Researcher: The target is the PBP domain-containing protein from Parvibaculum sedimenti.

Target sequence: MAEELLIIANPSVGPIAPMTLRQISAIYLLRMISWPDGSHVIPVNRELGSRARERFTTLVLREDNAALVDYWNKMHFQGKSPPVIQESEQAMLAFVRSVPGAVGYVSASTPVDGVEVLDHVP

Starting binder: MDKEVFELKNENSILFVSLYESEDGEPYVEVLWFSLKEKRALVKIKVKQEEFEKSKEFIKKRLMSASKDGTKVTEEQFEKLVEEVEKELKQ

A model of the two together, with the target as the first chain:
């Protein structure tokens, strides 16, 4: 069985968890740009080619990575910020722990002290 | 081993420094300076750990060059950054 992913968020997001994977997808597709309290959503992605990014894109976003890169480039051209890229699991954790409004993902086997867990990806 | 070794947080930005290995086992140092105000990376640098010593001046120049409008990395803070990276690389 492939390792589960945890969808994680900065504690500033607060106790609005859990969220559906559809809601998480809307965040990464830049359709939901504010949390319910009005604070800015900062979606964080892993680097292209990582196993975590491939699983997240396939299972949550349900798209291929090339199509999404083109999509985010178009959105950036229209003034929306694409997801921030982190190149390691510990960099993802450190960023999500420290940046208000951040949301990302890590392996379920990873200790996640200091973040909120919003959902799981089997 | 993947590890955050330095973090500098101020009102408008956070500077992260991490050590990590790529999936091929190649060890890197990553420096990410993120603007909380602009919601974007001001600096993102990745160098091989074995090249860190000769890369220090390049990293310093990039951080100093991006220091503007109350978002600054001082010489002392850069020296601390180097100290923390070197401490971990010696292990």
């Amino acid at each position: 069985m492939a390792e589960e992913l945890l969808i994680i968020a900065n504690p500033s997001v607060g106790p609005i968890a859990p969220m559906t994977l559809r809601q998480i997808s809307a965040i990464y597709l830049l359709r939901m740009i504010s949390w319910p309290d009005g604070s800015h959503v900062i979606p964080v992605n892993r680097e292209l080619g990582s196993r975590a990014r491939e699983r997240f894109t396939t299972l949550v976003l349900r798209e291929d990575n090339a199509a999404l890169v083109d999509y985010w480039n178009k959105m950036h051209f229209q003034g929306k910020s694409p997801p921030v890229i982190q190149e390691s699991e510990q960099a993802m954790l450190a960023f999500v722990r420290s940046v208000p409004g951040a949301v990302g993902y890590v392996s379920a086997s990873t200790p996640v002290d200091g973040v909120e867990v919003l959902d799981h990806v089997p | 081993m993947d590890k955050e070794v330095f973090e500098l947080k101020n009102e408008n930005s956070i500077l992260f420094v991490s050590l990590y290995e790529s999936e091929d086992g190649e060890p890197y140092v990553e420096v990410l300076w993120f603007s909380l105000k602009e919601k974007r990376a001001l600096v993102k640098i990745k160098v091989k750990q074995e090249e860190f010593e000769k890369s220090k001046e390049f990293i310093k120049k990039r951080l100093m060059s991006a220091s503007k409008d109350g978002t600054k990395v001082t010489e002392e803070q850069f020296e601390k950054l180097v100290e923390e990276v070197e401490k971990e690389l010696k292990q």

Modeller: All structures and outcomes here are computed predictions, and none is confirmed by experiment.

Researcher: Would the binder's D2Y mutant be preferred over the starting design?

Modeller: No, the start is predicted to bind better. In its loop, D2 touches target Q90, and tyrosine also reaches A91 and A94. But binder E7 loses its hydrogen bond to target S98, and binder F16 and Y20 give up packing, so the ring may unsettle the fit.

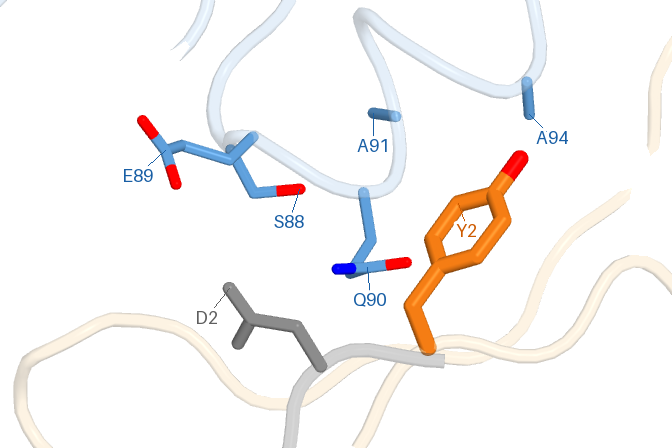
D2Y beside target Q90, A91 and A94, with the old side chain gray, the new one orange and target residues blue. Throughout, dashed lines are the polar contacts of just the one model drawn; only those that persist from model to model count as bonds in the text.

Researcher: How does K46M bind compared with the running best?

Modeller: Far more weakly, by prediction. K46, on the binder's fourth strand, forms a salt bridge with target E87. Methionine cannot pair with that charge, which may be why no reliable pose emerges.

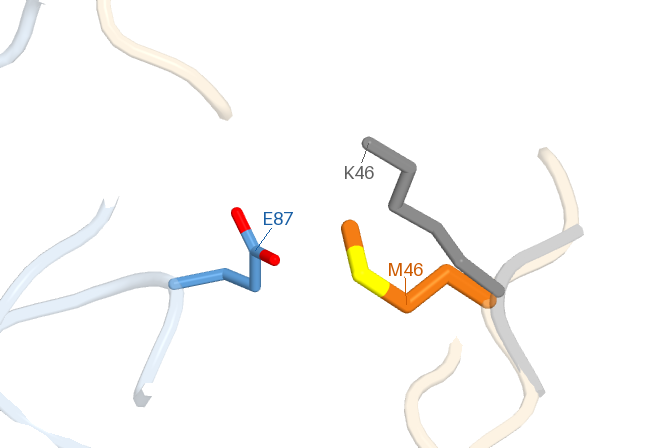
K46M with target E87.

Researcher: Does D2F improve complementarity?

Modeller: No, predicted binding worsens. Like tyrosine, phenylalanine extends to target A91 and A94 while binder E7, F16 and Y20 lose the same contacts. That points to the bulky ring rather than tyrosine's hydroxyl.

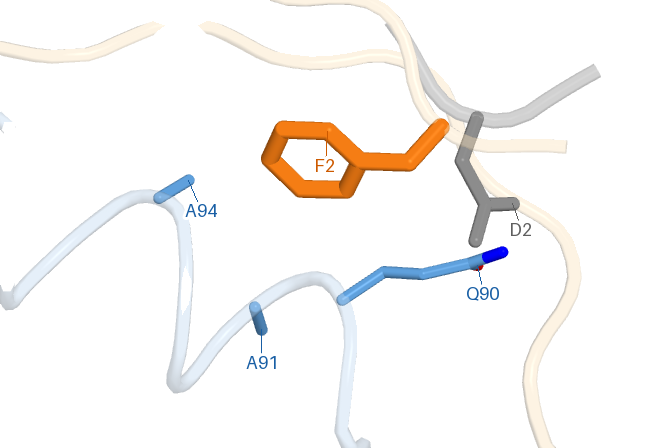
D2F near target Q90, A91 and A94, with the old binder laid onto the new pose.

Researcher: Should E23F count as a gain of binding?

Modeller: No, it is predicted to lose a great deal. The loop glutamate only grazes target G49, S50 and R51, yet phenylalanine leaves the complex without a dependable pose. Such light contacts don't explain the loss.

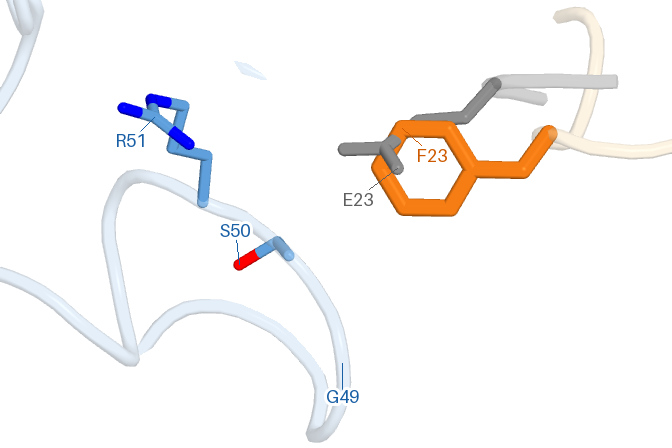
E23F with target G49, S50 and R51.

Researcher: Does K3L make the association less stable?

Modeller: No, the modelled association becomes more stable. Lysine in this loop only brushes target Q90, whereas leucine rests against it. Binder D2 lets go of Q90, but binder V5 settles onto Q90 and A94, suggesting a snugger fit along that helix. K3L is carried forward.

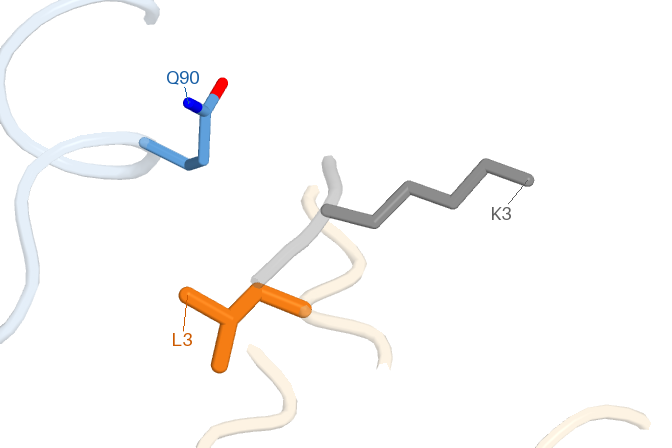
K3L with target Q90.

Researcher: Is F16L with F34W and R40H better, worse or a tie?

Modeller: Far worse in the prediction, with no credible pose. Binder F16 covers target A94, F95, S98 and V99, and F34, on the next strand, meets I42, F95 and V99. Binder R40 has no lasting contact. Resizing both rings could spoil this hydrophobic patch, but no single replacement can be blamed.

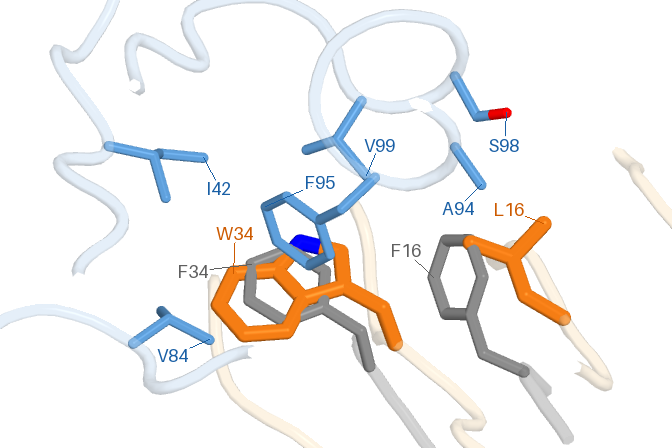
F34W and F16L with target I42, V84, A94, F95, S98 and V99.

Researcher: Would E30Q be preferred over the running best?

Modeller: No, the running best is predicted to bind better. Glutamine removes a negative charge on the third strand, close to the target's acidic E87, and hydrogen-bonds to target Q86. Both look helpful, so the contacts leave this result unexplained.

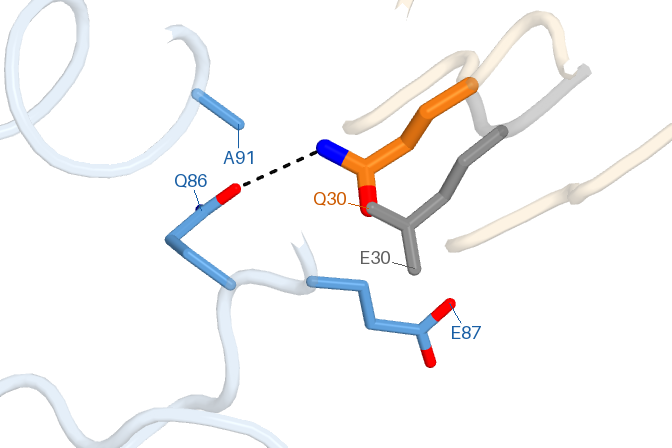
E30Q with target Q86, E87 and A91.

Researcher: How does E23K with E30Y and K46H compare?

Modeller: It is expected to bind about as well. Binder K23 abandons target S50 and R51, and H46 gives up the salt bridge to target E87. Meanwhile, binder Y30 lies against E87 and bonds to the target's I85 backbone, and binder Y28 bonds to E87. Gains may offset losses, so the salt bridge seems dispensable in this combination. The running best stays.

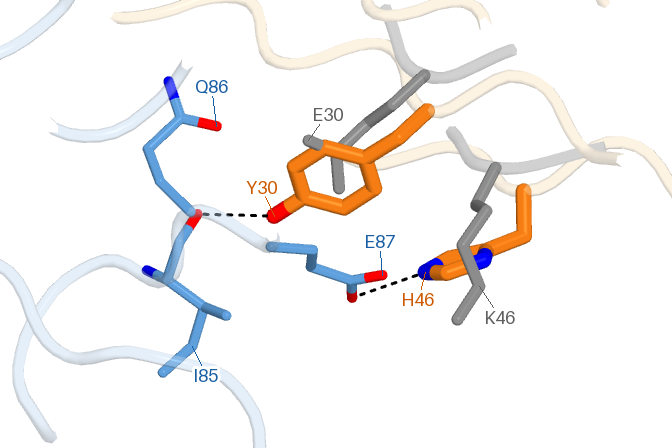
E30Y and K46H with target I85, Q86 and E87.

Researcher: Does Q77E improve complementarity?

Modeller: No, predicted binding is essentially unchanged, and it isn't kept. Neither side chain, on the binder's second helix, stays in touch with the target.

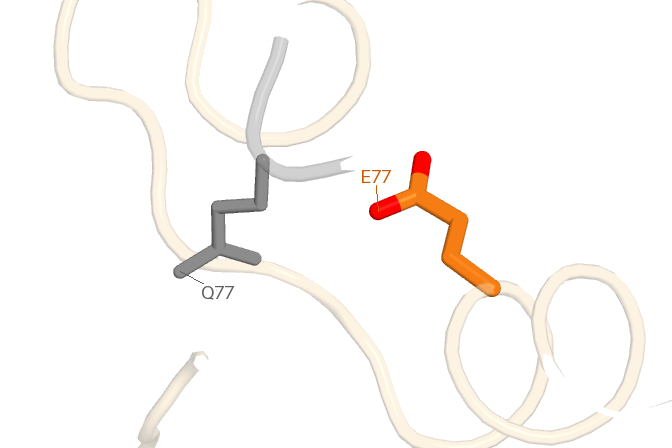
Q77E, with the old binder laid onto the new pose and no target residue near enough to draw.

Researcher: Is I14L a gain of binding?

Modeller: No, it is a large predicted loss. I14, on the second strand, sits against target S98, and with leucine no trustworthy pose is found. The two are equal in size, so isoleucine's branching near the backbone, which suits strands, may be what matters.

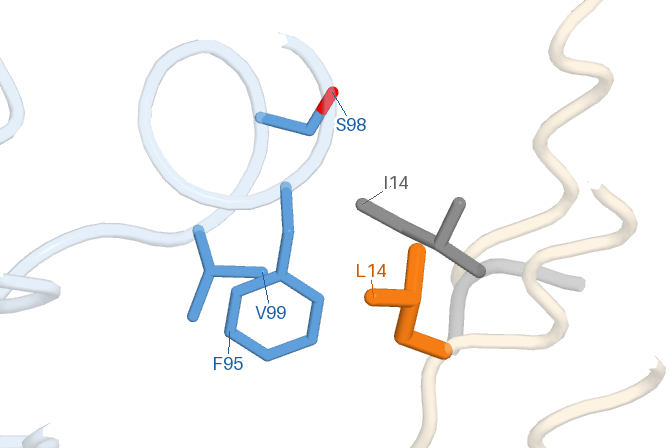
I14L with target F95, S98 and V99.

Researcher: Does F16I destabilize the association?

Modeller: Yes, the computed association is much less stable. Phenylalanine spans target A94, F95, S98 and V99, while isoleucine retains only F95. Binder L3 also leaves target Q90. Hydrophobicity alone seems insufficient without the ring's breadth.

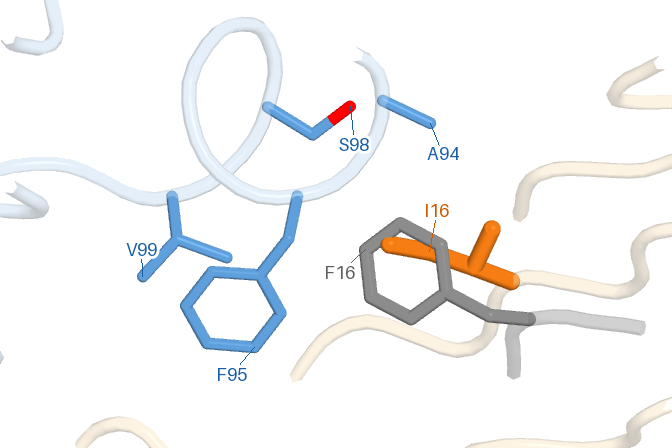
F16I with target A94, F95, S98 and V99.

Researcher: How would you tag V5A?

Modeller: Far worse, as predicted. Valine on the first strand fits against target Q90 and A94, but alanine scarcely reaches A94. Binder I14 loses target S98, and binder F16 and F34 lose V99, so valine probably helps seat the whole sheet.

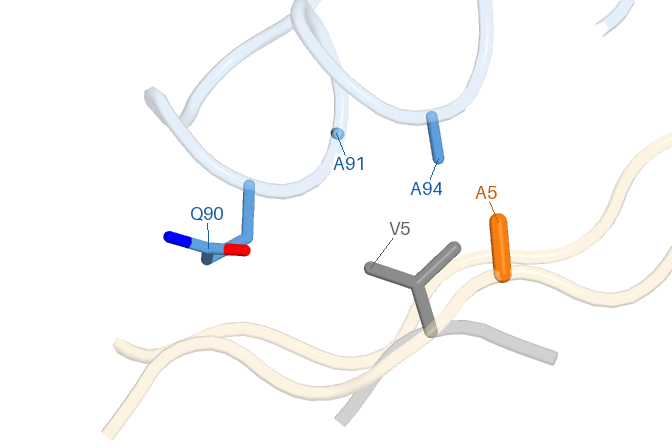
V5A with target Q90, A91 and A94.

Researcher: Would E7Y with Y20N and L36I be preferred?

Modeller: No, the running best is predicted to bind far better. Binder Y7 touches target S98 without glutamate's hydrogen bond, N20 trades target E87 for A91, and I36 moves from target V99 to H40. The pose shifts, pulling binder L3 and V5 off target Q90. The replacements' separate effects are unknown.

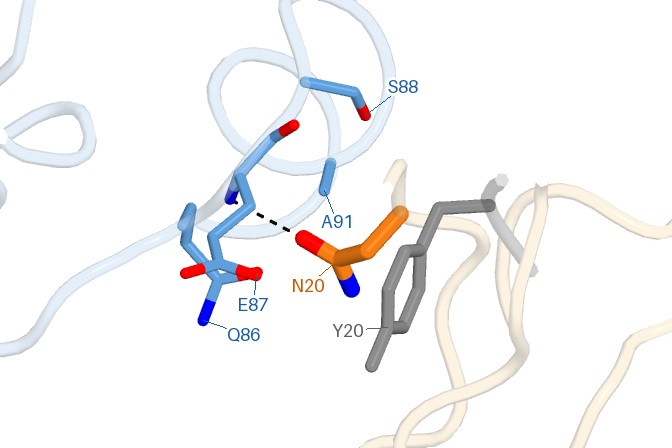
Y20N near target Q86, E87, S88 and A91, with the old binder laid onto the new pose.

Researcher: How does L3E bind compared with the running best?

Modeller: More tightly, by prediction. Glutamate keeps leucine's packing against target Q90 and adds a hydrogen bond to its backbone. Backbone amides at the start of a helix often welcome an acidic partner, which could also explain why lysine fares worst. L3E is carried forward.

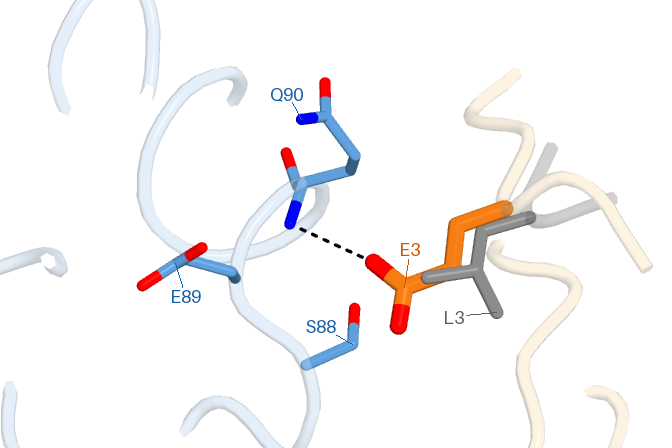
L3E with target S88, E89 and Q90.

Researcher: Does K44H improve complementarity?

Modeller: No, modelled binding is about the same, and it isn't kept. Lysine on the fourth strand hydrogen-bonds to the target's I85 backbone, which histidine merely skims. That bond apparently contributes little here.

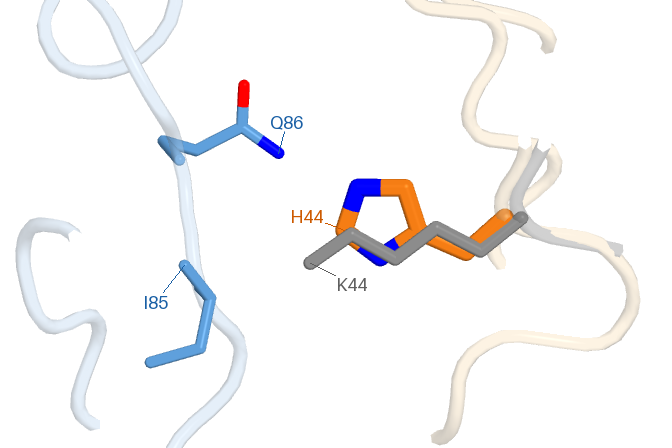
K44H with target I85 and Q86.

Researcher: Is E30Q with K44N and S65G a gain of binding?

Modeller: Yes, a gain is predicted, and all three are carried forward. Binder Q30 sheds the like charge beside target E87 and bonds to Q86 and the backbone of I85 and E87. Binder N44 preserves the I85 bond, while helix position 65 remains out of contact. Binder E3 also gains a bond to target S88, and binder L32 packs against V84 and Q86. The shorter asparagine may give glutamine room, but E30Q alone lost on an earlier design, so the credit belongs to the combination.

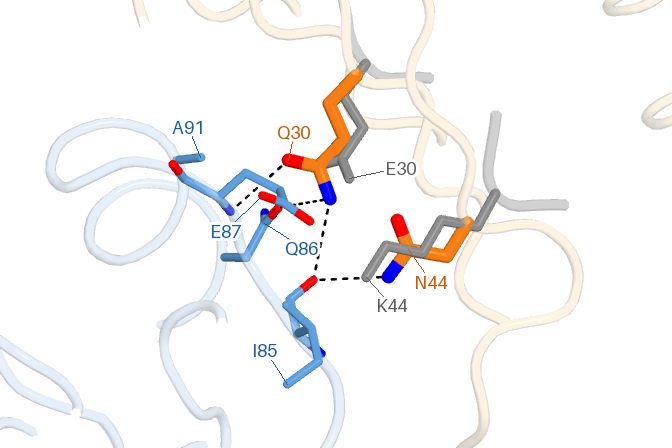
E30Q and K44N with target I85, Q86, E87 and A91.

Researcher: Does K9N with I14F and N44M make the association less stable?

Modeller: Yes, much less stable in the prediction. Binder N9 loses lysine's faint touch on target S98, F14 spreads from S98 to V99 and P100, and M44 cannot make the side-chain bond to target I85. The pose shifts, and binder E3 loses target S88 and Q90. Bulk at position 14 might displace the binder, though no replacement is isolated.

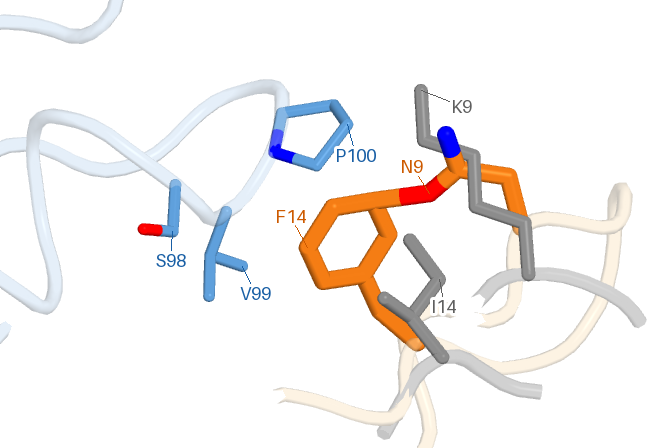
I14F and K9N near target S98, V99 and P100, with the old binder laid onto the new pose.

Researcher: Which design is best overall?

Modeller: The one carrying K3E, E30Q, K44N and S65G. It is predicted to bind far better than the start, with a confidently modelled interface.

Final binder: MDEEVFELKNENSILFVSLYESEDGEPYVQVLWFSLKEKRALVNIKVKQEEFEKSKEFIKKRLMGASKDGTKVTEEQFEKLVEEVEKELKQ

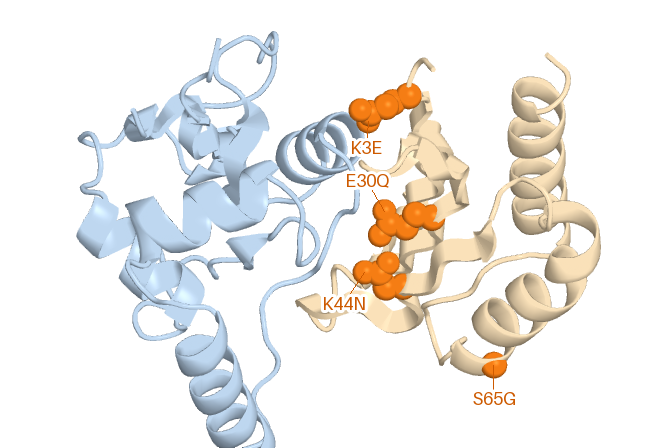
The final complex, with the target pale blue, the binder pale orange and side chains that differ from the start as orange spheres.

Researcher: What does this target want from a binder?

Modeller: The predictions favor a closely fitted hydrophobic sheet over target I42, V84, A94, F95, S98 and V99. On the binder, that means valine at 5, isoleucine at 14 and phenylalanine at 16, with L32 and F34 completing the patch.

Around it, they favor polar partners: binder E3 for target S88 and Q90, and binder Q30 with N44, as introduced alongside G65, for the target's I85 to E87 loop. The best design also retains binder E7 against target S98, and binder Y20 and K46 against target E87.

They disfavor aromatic rings at binder position 2, phenylalanine at 23, methionine at 46, leucine at 14 and smaller side chains at 5 or 16. Extra contact at one position is a poor bargain when the rest of the interface loosens.